The target is a tRNA-binding protein from the Terrabacteria group.

Target sequence: MGATSEDFQRLDIRVGKIVEVGELAQARKPSYRLTIDFGPLGRRRSVAAAKTNYGRDDLLNRQVVCVFNLPPRRVAGVLSEVLVLAATEADGTLRLLRPDTEAELGSQIT

Starting antibody Fv, numbered sequentially along each chain: VH: QVQLVQSGAEVKKPGASVKVSCKAFGYTFIKYIMHWVRQAPGQGLEWVGWINAKLGVTNYAQKFQGRVTMTRDTSISTAYMELSRLRSDDTAVYYCARRDIGSTALDIWGQGTMVTVSS VL: DIQMTQSPSSVSASVGDRVTIACRASESIVYSLNWYQQRPGKAPQLLIYAADYLYSGVPSRFSGSGSGTDFTLTINSLQPEDFATYYCQQKKDGKVTFGGGTKLEIK

The predicted pose of the binder on its target:
């Protein structure tokens, strides 16, 4: 069964900006604890398995694309409230998504 | 319970080919990437290449390009490495080792398969 | 291709000693550095991943540190089972490189 247009519209996908990057020891995959600013929508916590490709300075102040309306998950003791989207390459490398030019924080992806 | 079990030792003559198998147990095979790594007697570890178990996409070390073929059969959770036009310096233990998506580490290794190439 | 230089190539030590092994990458690999132990006649086993994460079941006397190009594996209070060969490994741009190995021998 293919996805419908209505299925896509059920996802709330927003632009945010990473404003804090913290270490996350003991995660199964090398991950950062992130605080992401969505402007008028406030800040959210996330856990992203981006550590192998991205240093702290590569992430801080970077815009990212997140799914905003999935149930929160607990990862290595940290509540992950939003899903940071990435492309997965054939060798397993994760590449983060962002707007091609800076967008207003909290902007919806359609 | 997670393990990789490889086919048995092989003795080959120069010019022949060898195909080593690696059967996966205890995990979802298509969620991982399978690497092949060899070790000549008394020597260090040398990367041969990898295959994405889901996609079948491969990448080989330049040294082996044109002589190695990596395949898999997802129905039996098995990866294969075939090395052709064997030379005496291909004598080595050949390991399979898996890697999780989003990781760079080889977390589970097979027991190794000795391939001896002698005239 | 990224070159991994591992030092020393061998070290002699006694049970109870502290040993440090170095690994240098020819260009930055951020945290993408993994450490393996290989006992004689056995397959390698993962010890440390992402520079300083201890793999499940690995004793706490093992630790890793570093980022960028310079990385270190430390073994505190060596045990008889720690006499083995140690390898570092990186993955970048779809390619994998191992260091040359460090053989840890009983003094």
């Amino acid at each position: 069964m293919g996805a419908t247009s209505e299925d896509f519209q059920r996802l709330d996908i927003r632009v945010g900006k990473i404003v804090e990057v913290g270490e996350l020891a003991q995660a199964r995959k090398p991950s950062y604890r992130l605080t992401i600013d969505f402007g008028p929508l406030g800040r959210r916590r996330s856990v992203a398995a981006a550590k192998t490709n991205y240093g702290r300075d590569d992430l801080l102040n970077r815009q990212v694309v997140c799914v905003f309306n999935l149930p929160p998950r607990r990862v290595a003791g940290v509540l992950s409230e939003v899903l940071v989207l990435a492309a997965t390459e054939a060798d397993g490398t994760l590449r983060l998504l962002r707007p091609d030019t800076e967008a207003e924080l909290g902007s919806q992806i359609t | 319970q997670v393990q990789l079990v490889q086919s048995g030792a092989e003795v080959k003559k120069p010019g022949a080919s060898v195909k080593v198998s690696c059967k996966a147990f205890g995990y979802t095979f298509i969620k991982y990437i399978m690497h092949w790594v060899r070790q000549a007697p008394g020597q260090g570890l040398e990367w041969v290449g990898w295959i994405n178990a889901k996609l079948g996409v491969t990448n080989y070390a330049q040294k082996f390009q044109g002589r190695v073929t990596m395949t898999r059969d997802t129905s039996i959770s098995t990866a294969y490495m075939e090395l052709s036009r064997l030379r005496s310096d291909d004598t080595a233990v050949y390991y399979c080792a898996r890697r999780d998506i989003g990781s760079t580490a080889l977390d589970i290794w097979g027991q190794g398969t000795m391939v001896t190439v002698s005239s | 291709d990224i070159q991994m230089t591992q030092s020393p190539s061998s070290v002699s030590a006694s049970v109870g000693d502290r040993v440090t092994i170095a690994c240098r990458a020819s260009e930055s690999i951020v945290y993408s550095l993994n450490w393996y132990q290989q006992r004689p006649g056995k397959a390698p086993q993962l010890l440390i991943y992402a520079a300083d994460y201890l793999y499940s079941g690995v004793p706490s006397r093992f630790s890793g540190s570093g980022s960028g190009t310079d990385f270190t594996l430390t073994i505190n209070s060596l045990q008889p089972e720690d006499f083995a060969t140690y390898y570092c490994q990186q993955k970048k741009d779809g390619k994998v490189t191992f260091g040359g190995g460090t053989k840890l021998e009983i003094k």

All structures and outcomes described here are computed predictions, and none comes from an experiment.

## Heavy Thr104 to Ser

In silico, changing heavy Thr104 to Ser improves affinity over the starting design. In CDR-H3, Thr104 rests against target Thr52, while serine, lacking the methyl group, only grazes it. Light Ser32 also loses its hydrogen bond to the backbone of target Thr52. These contacts do not explain the gain. The mutant becomes the template, the best design so far, on which the next change is made.

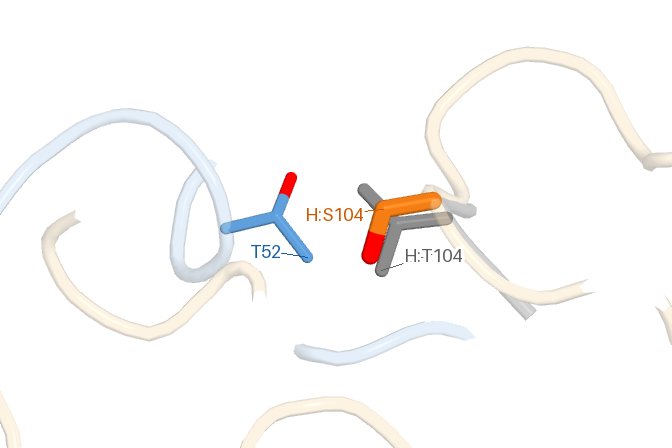
Heavy Thr104 to Ser beside target Thr52, with the old side chain in gray, the new one in orange and the target in blue. Throughout, dashed lines are the polar contacts of just the one model drawn; the text follows the consensus of the predictions, so the two can differ.

## Heavy Trp50 to Lys

The predicted consequence of heavy Trp50 to Lys is a large loss in complex formation. This CDR-H2 tryptophan lies against Ala90 and Asp91 in a target loop. With lysine, the binder cannot be placed reliably on the target, so there are no new contacts to compare. A flexible, charged chain is probably a poor substitute for the broad indole ring. The template keeps Trp50.

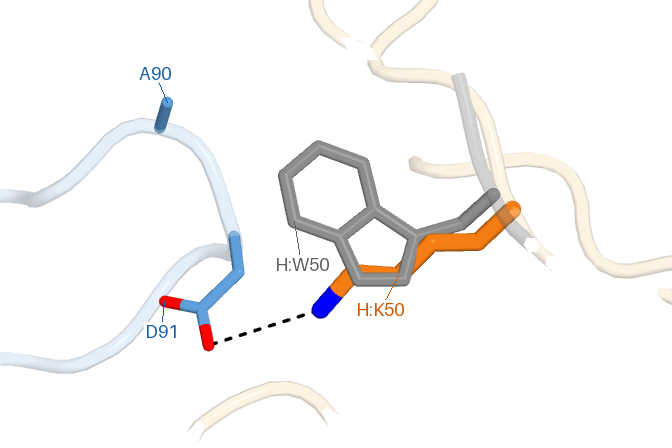
Heavy Trp50 to Lys, with target Ala90 and Asp91.

## Heavy Asn52 to Tyr

Modelled with the target, the heavy Asn52 to Tyr mutant appears to be a weaker binder than the template. Asn52, in CDR-H2, forms a hydrogen bond with the backbone of target Ala90. Tyrosine loses that bond and hardly meets the alanine, and heavy Leu55 loses its contact with it too. The short amide seems to suit a space where a long ring fits poorly. Asn52 stays.

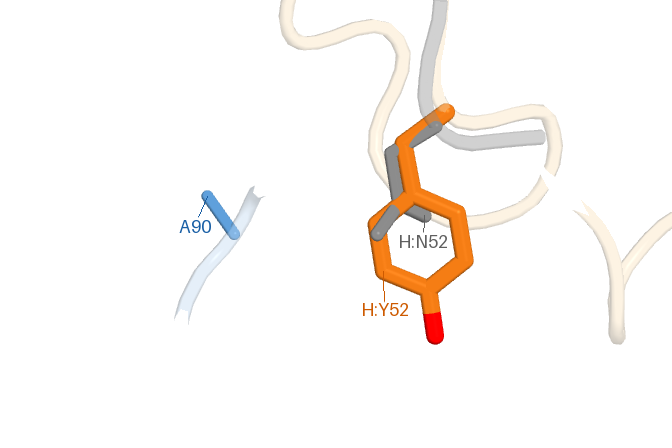
Heavy Asn52 to Tyr, with target Ala90.

## Heavy Trp50 to Tyr

Computed affinity declines relative to the template when heavy Trp50 changes to Tyr. Tyrosine still lies against target Asp91 but no longer covers target Ala90. Aromatic character alone therefore seems insufficient, and the larger ring system of tryptophan may be needed to span this stretch of loop. The change is dropped.

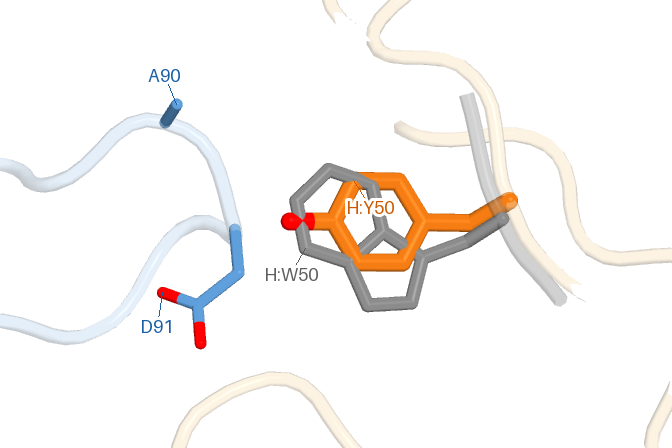
Heavy Trp50 to Tyr, with target Ala90 and Asp91.

## Light Tyr31 to Ile

For light Tyr31 to Ile, the predicted effect on binding is a loss. The CDR-L1 tyrosine leans on target Lys51, and isoleucine touches both that residue and target Thr52. Light Ser32 regains a hydrogen bond to the target Thr52 backbone, and light Tyr53 gains one to target Lys51.

However, light Asp52 loses its salt bridge to target Lys51, and light Tyr53 gives up its bonds to the backbone of target Leu24 and Ser31. This rearrangement around CDR-L2 may outweigh the added contact. The template is unchanged.

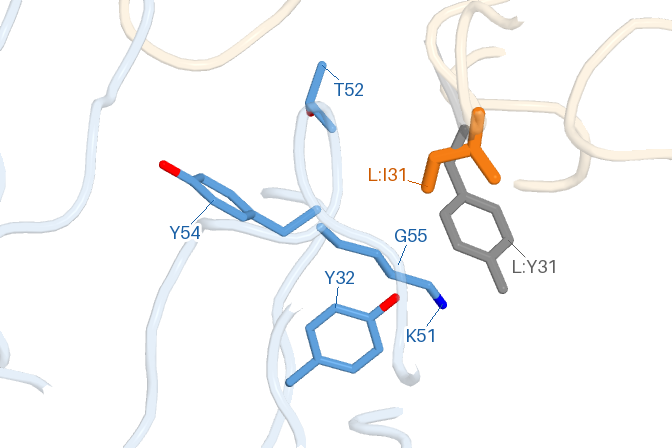
Light Tyr31 to Ile, with target Tyr32, Lys51, Thr52, Tyr54 and Gly55.

## Heavy Trp50 to Val

The heavy Trp50 to Val mutant is modelled as a far weaker binder than the template. No dependable arrangement of the complex emerges. Valine is hydrophobic, but it is short and branched, and presumably cannot supply the surface that tryptophan lays over target Ala90 and Asp91. Trp50 is retained.

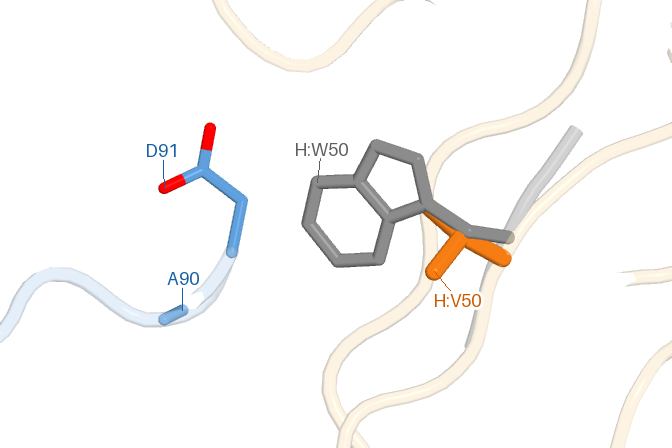
Heavy Trp50 to Val, with target Ala90 and Asp91.

## Heavy Trp50 to Asn

In silico, heavy Trp50 to Asn lowers affinity sharply relative to the template. Again the binder's position is too uncertain for contacts to be read. A small polar amide likely leaves target Ala90 and Asp91 uncovered. Since tyrosine costs less than lysine, valine or asparagine, a large, flat side chain appears to be what matters here. The change is not kept.

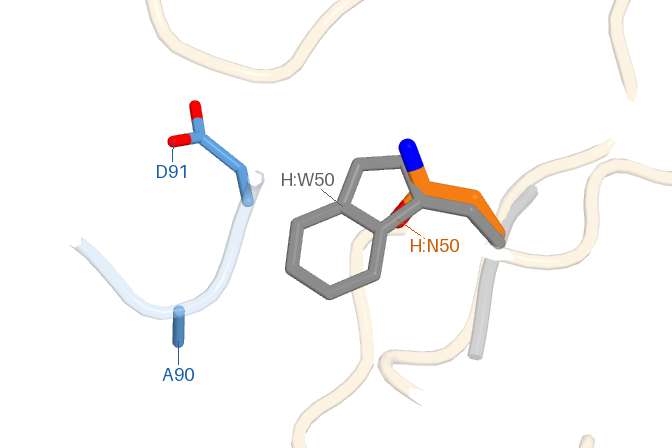
Heavy Trp50 to Asn, with target Ala90 and Asp91.

## Light Tyr31 to His

Light Tyr31 to His brings a predicted gain in complex formation. Where tyrosine only rests on target Lys51, histidine sits against target Lys51 and Thr52 and forms a hydrogen bond with the Lys51 backbone. Its own main chain also bonds to that of target Thr52.

Isoleucine reaches the same target residues yet fares worse, so the advantage probably lies in the hydrogen bonding that the compact, polar imidazole allows. This mutant becomes the template, carrying light His31 along with heavy Ser104.

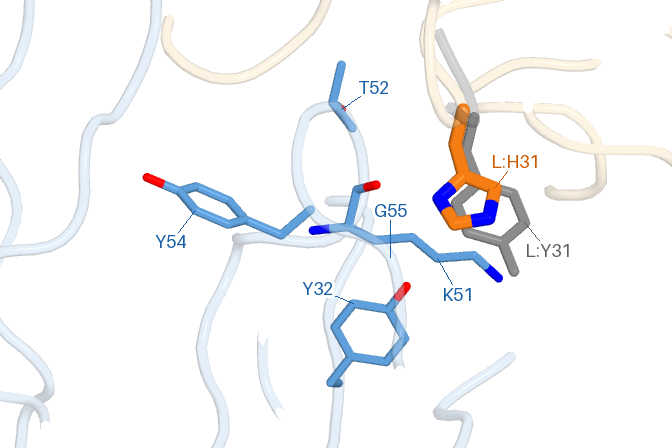
Light Tyr31 to His, with target Tyr32, Lys51, Thr52, Tyr54 and Gly55.

## Heavy Ile101 to Trp

In the modelled complex, the heavy Ile101 to Trp mutant seems to bind more weakly than the template. The CDR-H3 isoleucine sits against target Gly92, and tryptophan keeps that contact while extending to target Thr88. The contacts alone do not account for the decline, though the rigid ring may be awkward to fit against these target strands. Ile101 stays.

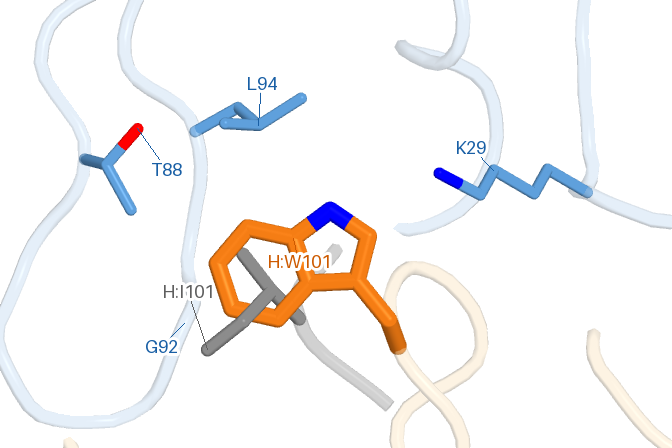
Heavy Ile101 to Trp, with target Lys29, Thr88, Gly92 and Leu94.

## Light Tyr53 to Phe

With light Tyr53 changed to Phe, computed affinity is on par with the template. This CDR-L2 tyrosine bonds to the backbone of target Leu24 and Ser31 and lies against target Ala25, Pro30 and Lys51. Phenylalanine has no hydroxyl and loses the bonds. It remains on target Pro30 and Lys51 and exchanges Ala25 for Gln26 and Ala27.

The ring may do most of the work, or the new contacts may offset the lost bonds. The template keeps Tyr53.

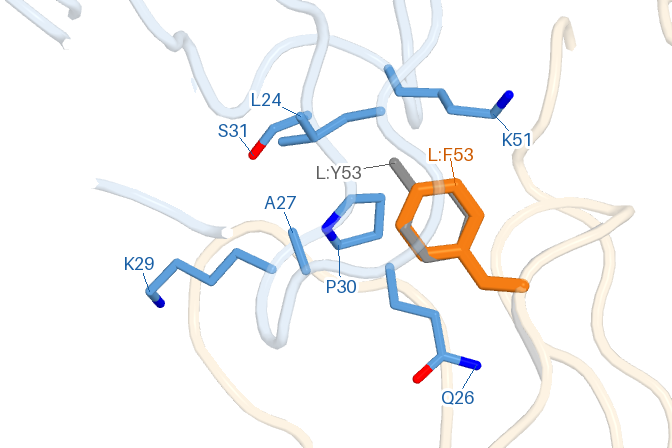
Light Tyr53 to Phe, with target Leu24, Gln26, Ala27, Lys29, Pro30, Ser31 and Lys51.

## Light Asp52 to Thr

Light Asp52 to Thr makes no appreciable difference to predicted binding. The CDR-L2 aspartate forms a salt bridge with target Lys51, which the neutral threonine merely brushes. The bridge seems to contribute little overall, as often happens when the charges could interact with water instead. Its loss alone is thus unlikely to explain the light Ile31 result. Asp52 remains in the template.

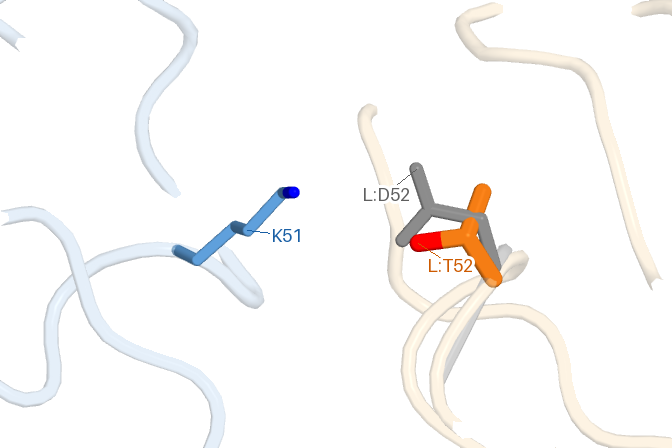
Light Asp52 to Thr, with target Lys51.

## Light Val30 to Gly

Modelled against the target, the light Val30 to Gly mutant looks a much weaker binder. Val30, in CDR-L1, nestles against target Asn53 and Tyr54, whereas glycine holds no lasting contact. Neighbouring light His31 also loses its hydrogen bonds to the backbone of target Lys51 and Thr52, and its close fit against Thr52.

Valine probably both supplies a nonpolar surface and steadies the loop that presents His31, which the more flexible glycine would do poorly. The change is dropped.

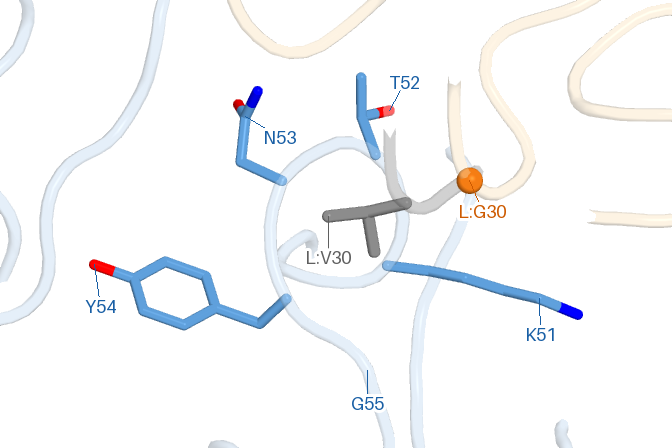
Light Val30 to Gly, with target Lys51, Thr52, Asn53, Tyr54 and Gly55.

## Light Ala50 to His

Computed affinity falls far below that of the template for light Ala50 to His. The CDR-L2 alanine touches target Pro30, and histidine adds contact with target Lys51. Heavy Asp100 gains a salt bridge to target Arg28 and contact with target Lys29, to which the heavy Ile101 backbone now bonds.

CDR-L1, however, loses ground: light Val30 leaves target Asn53 and Tyr54, and light His31 loses its bond to the target Lys51 backbone. The bulkier residue may shift the binder away from that target loop. Ala50 is retained.

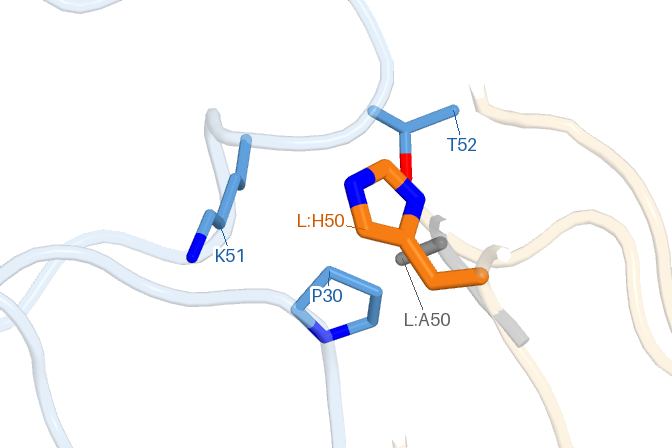
Light Ala50 to His, with target Pro30, Lys51 and Thr52.

## Light Lys91 to Leu

Light Lys91 to Leu leaves predicted complex formation about the same. The CDR-L3 lysine lies along target Asp91, forms a salt bridge with it and donates a hydrogen bond to target Thr93. Leucine keeps only a glancing contact with the aspartate, while heavy Tyr32 picks up a hydrogen bond to target Arg28.

That bond may compensate, or the lysine's interactions may only just repay the cost of removing water from its charge. The template keeps Lys91.

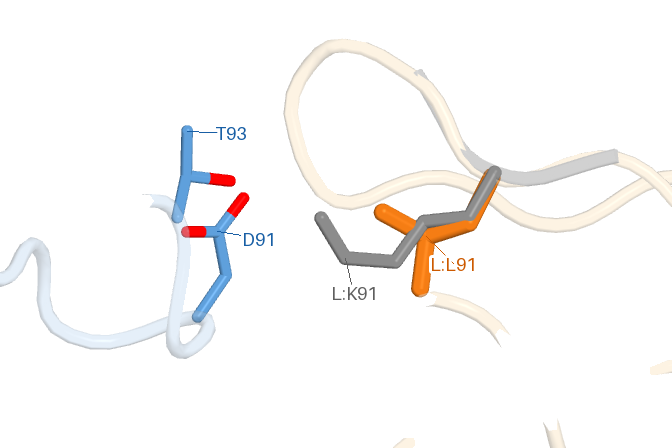
Light Lys91 to Leu, with target Asp91 and Thr93.

## Light Ser32 to Asp

The light Ser32 to Asp mutant, as modelled, binds far more weakly than the template. In the template, the main chain of this CDR-L1 serine bonds to that of target Thr52. Aspartate touches the threonine but loses the bond. The heavy Gly102 backbone also loses its bond to target Thr52, and light His31 no longer rests on that residue.

A larger, charged group seems to disrupt this close meeting of both antibody chains with the target. Ser32 stays.

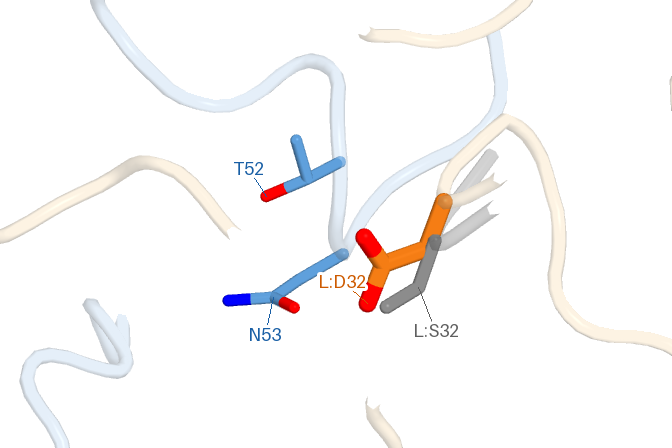
Light Ser32 to Asp, with target Thr52 and Asn53.

## Heavy Arg99 to Gln

In silico, heavy Arg99 to Gln raises affinity over the template. Both residues at this CDR-H3 position form a hydrogen bond with the backbone of target Asp91, so the differences lie elsewhere. Heavy Asp100 gains a salt bridge with target Arg28, and the heavy Ile101 backbone bonds to target Lys29. Light Lys91 trades its bond to target Thr93 for one to the target Asp91 backbone.

Removing a positive charge may let CDR-H3 settle nearer the basic target residues Arg28 and Lys29. Similar contacts appear with light His50, but here they come without losses in CDR-L1. The change is carried forward.

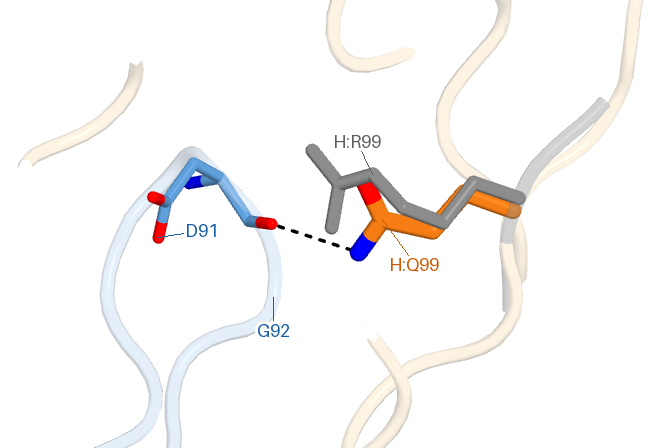
Heavy Arg99 to Gln, with target Asp91 and Gly92.

## The final design and what the target favors

The best design overall combines heavy Thr104 to Ser, light Tyr31 to His and heavy Arg99 to Gln. It is predicted to bind far better than the starting design, and its interface is modelled with confidence.

Final sequence: VH: QVQLVQSGAEVKKPGASVKVSCKAFGYTFIKYIMHWVRQAPGQGLEWVGWINAKLGVTNYAQKFQGRVTMTRDTSISTAYMELSRLRSDDTAVYYCARQDIGSSALDIWGQGTMVTVSS VL: DIQMTQSPSSVSASVGDRVTIACRASESIVHSLNWYQQRPGKAPQLLIYAADYLYSGVPSRFSGSGSGTDFTLTINSLQPEDFATYYCQQKKDGKVTFGGGTKLEIK

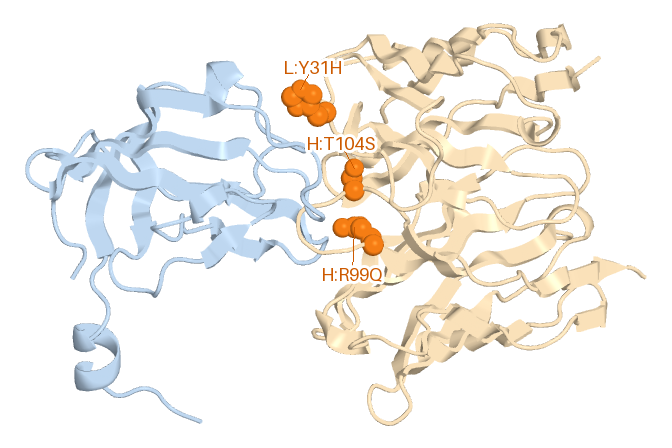
The final complex, with the target in pale blue, the binder in pale orange and the side chains that differ from the start as orange spheres.

The predictions favor a binder that fits closely against the target's loops and forms hydrogen bonds with their backbone. Around target Ala90 and Asp91, they prefer the broad ring of heavy Trp50 to every replacement tried, along with neutral amides at heavy positions 52 and 99. Nearby, heavy position 101 does better with isoleucine than with tryptophan.

Along target Lys51 to Tyr54, CDR-L1 carries the interface. The favored set is a nonpolar side chain at light Val30, a compact hydrogen-bonding ring at light His31 and a small neutral residue at light Ser32, with serine preferred to threonine at heavy position 104. Target Pro30 is best met by the small light Ala50 and an aromatic ring, either tyrosine or phenylalanine, at light position 53.

The salt bridges from light Asp52 and Lys91 can each be given up at little predicted cost. The changes to avoid most are removing the ring at heavy position 50, stripping the side chain from light position 30, and placing a negative charge at light position 32 or bulk at light position 50. Added contacts are not expected to strengthen binding if they cost CDR-L1 its hold on the target.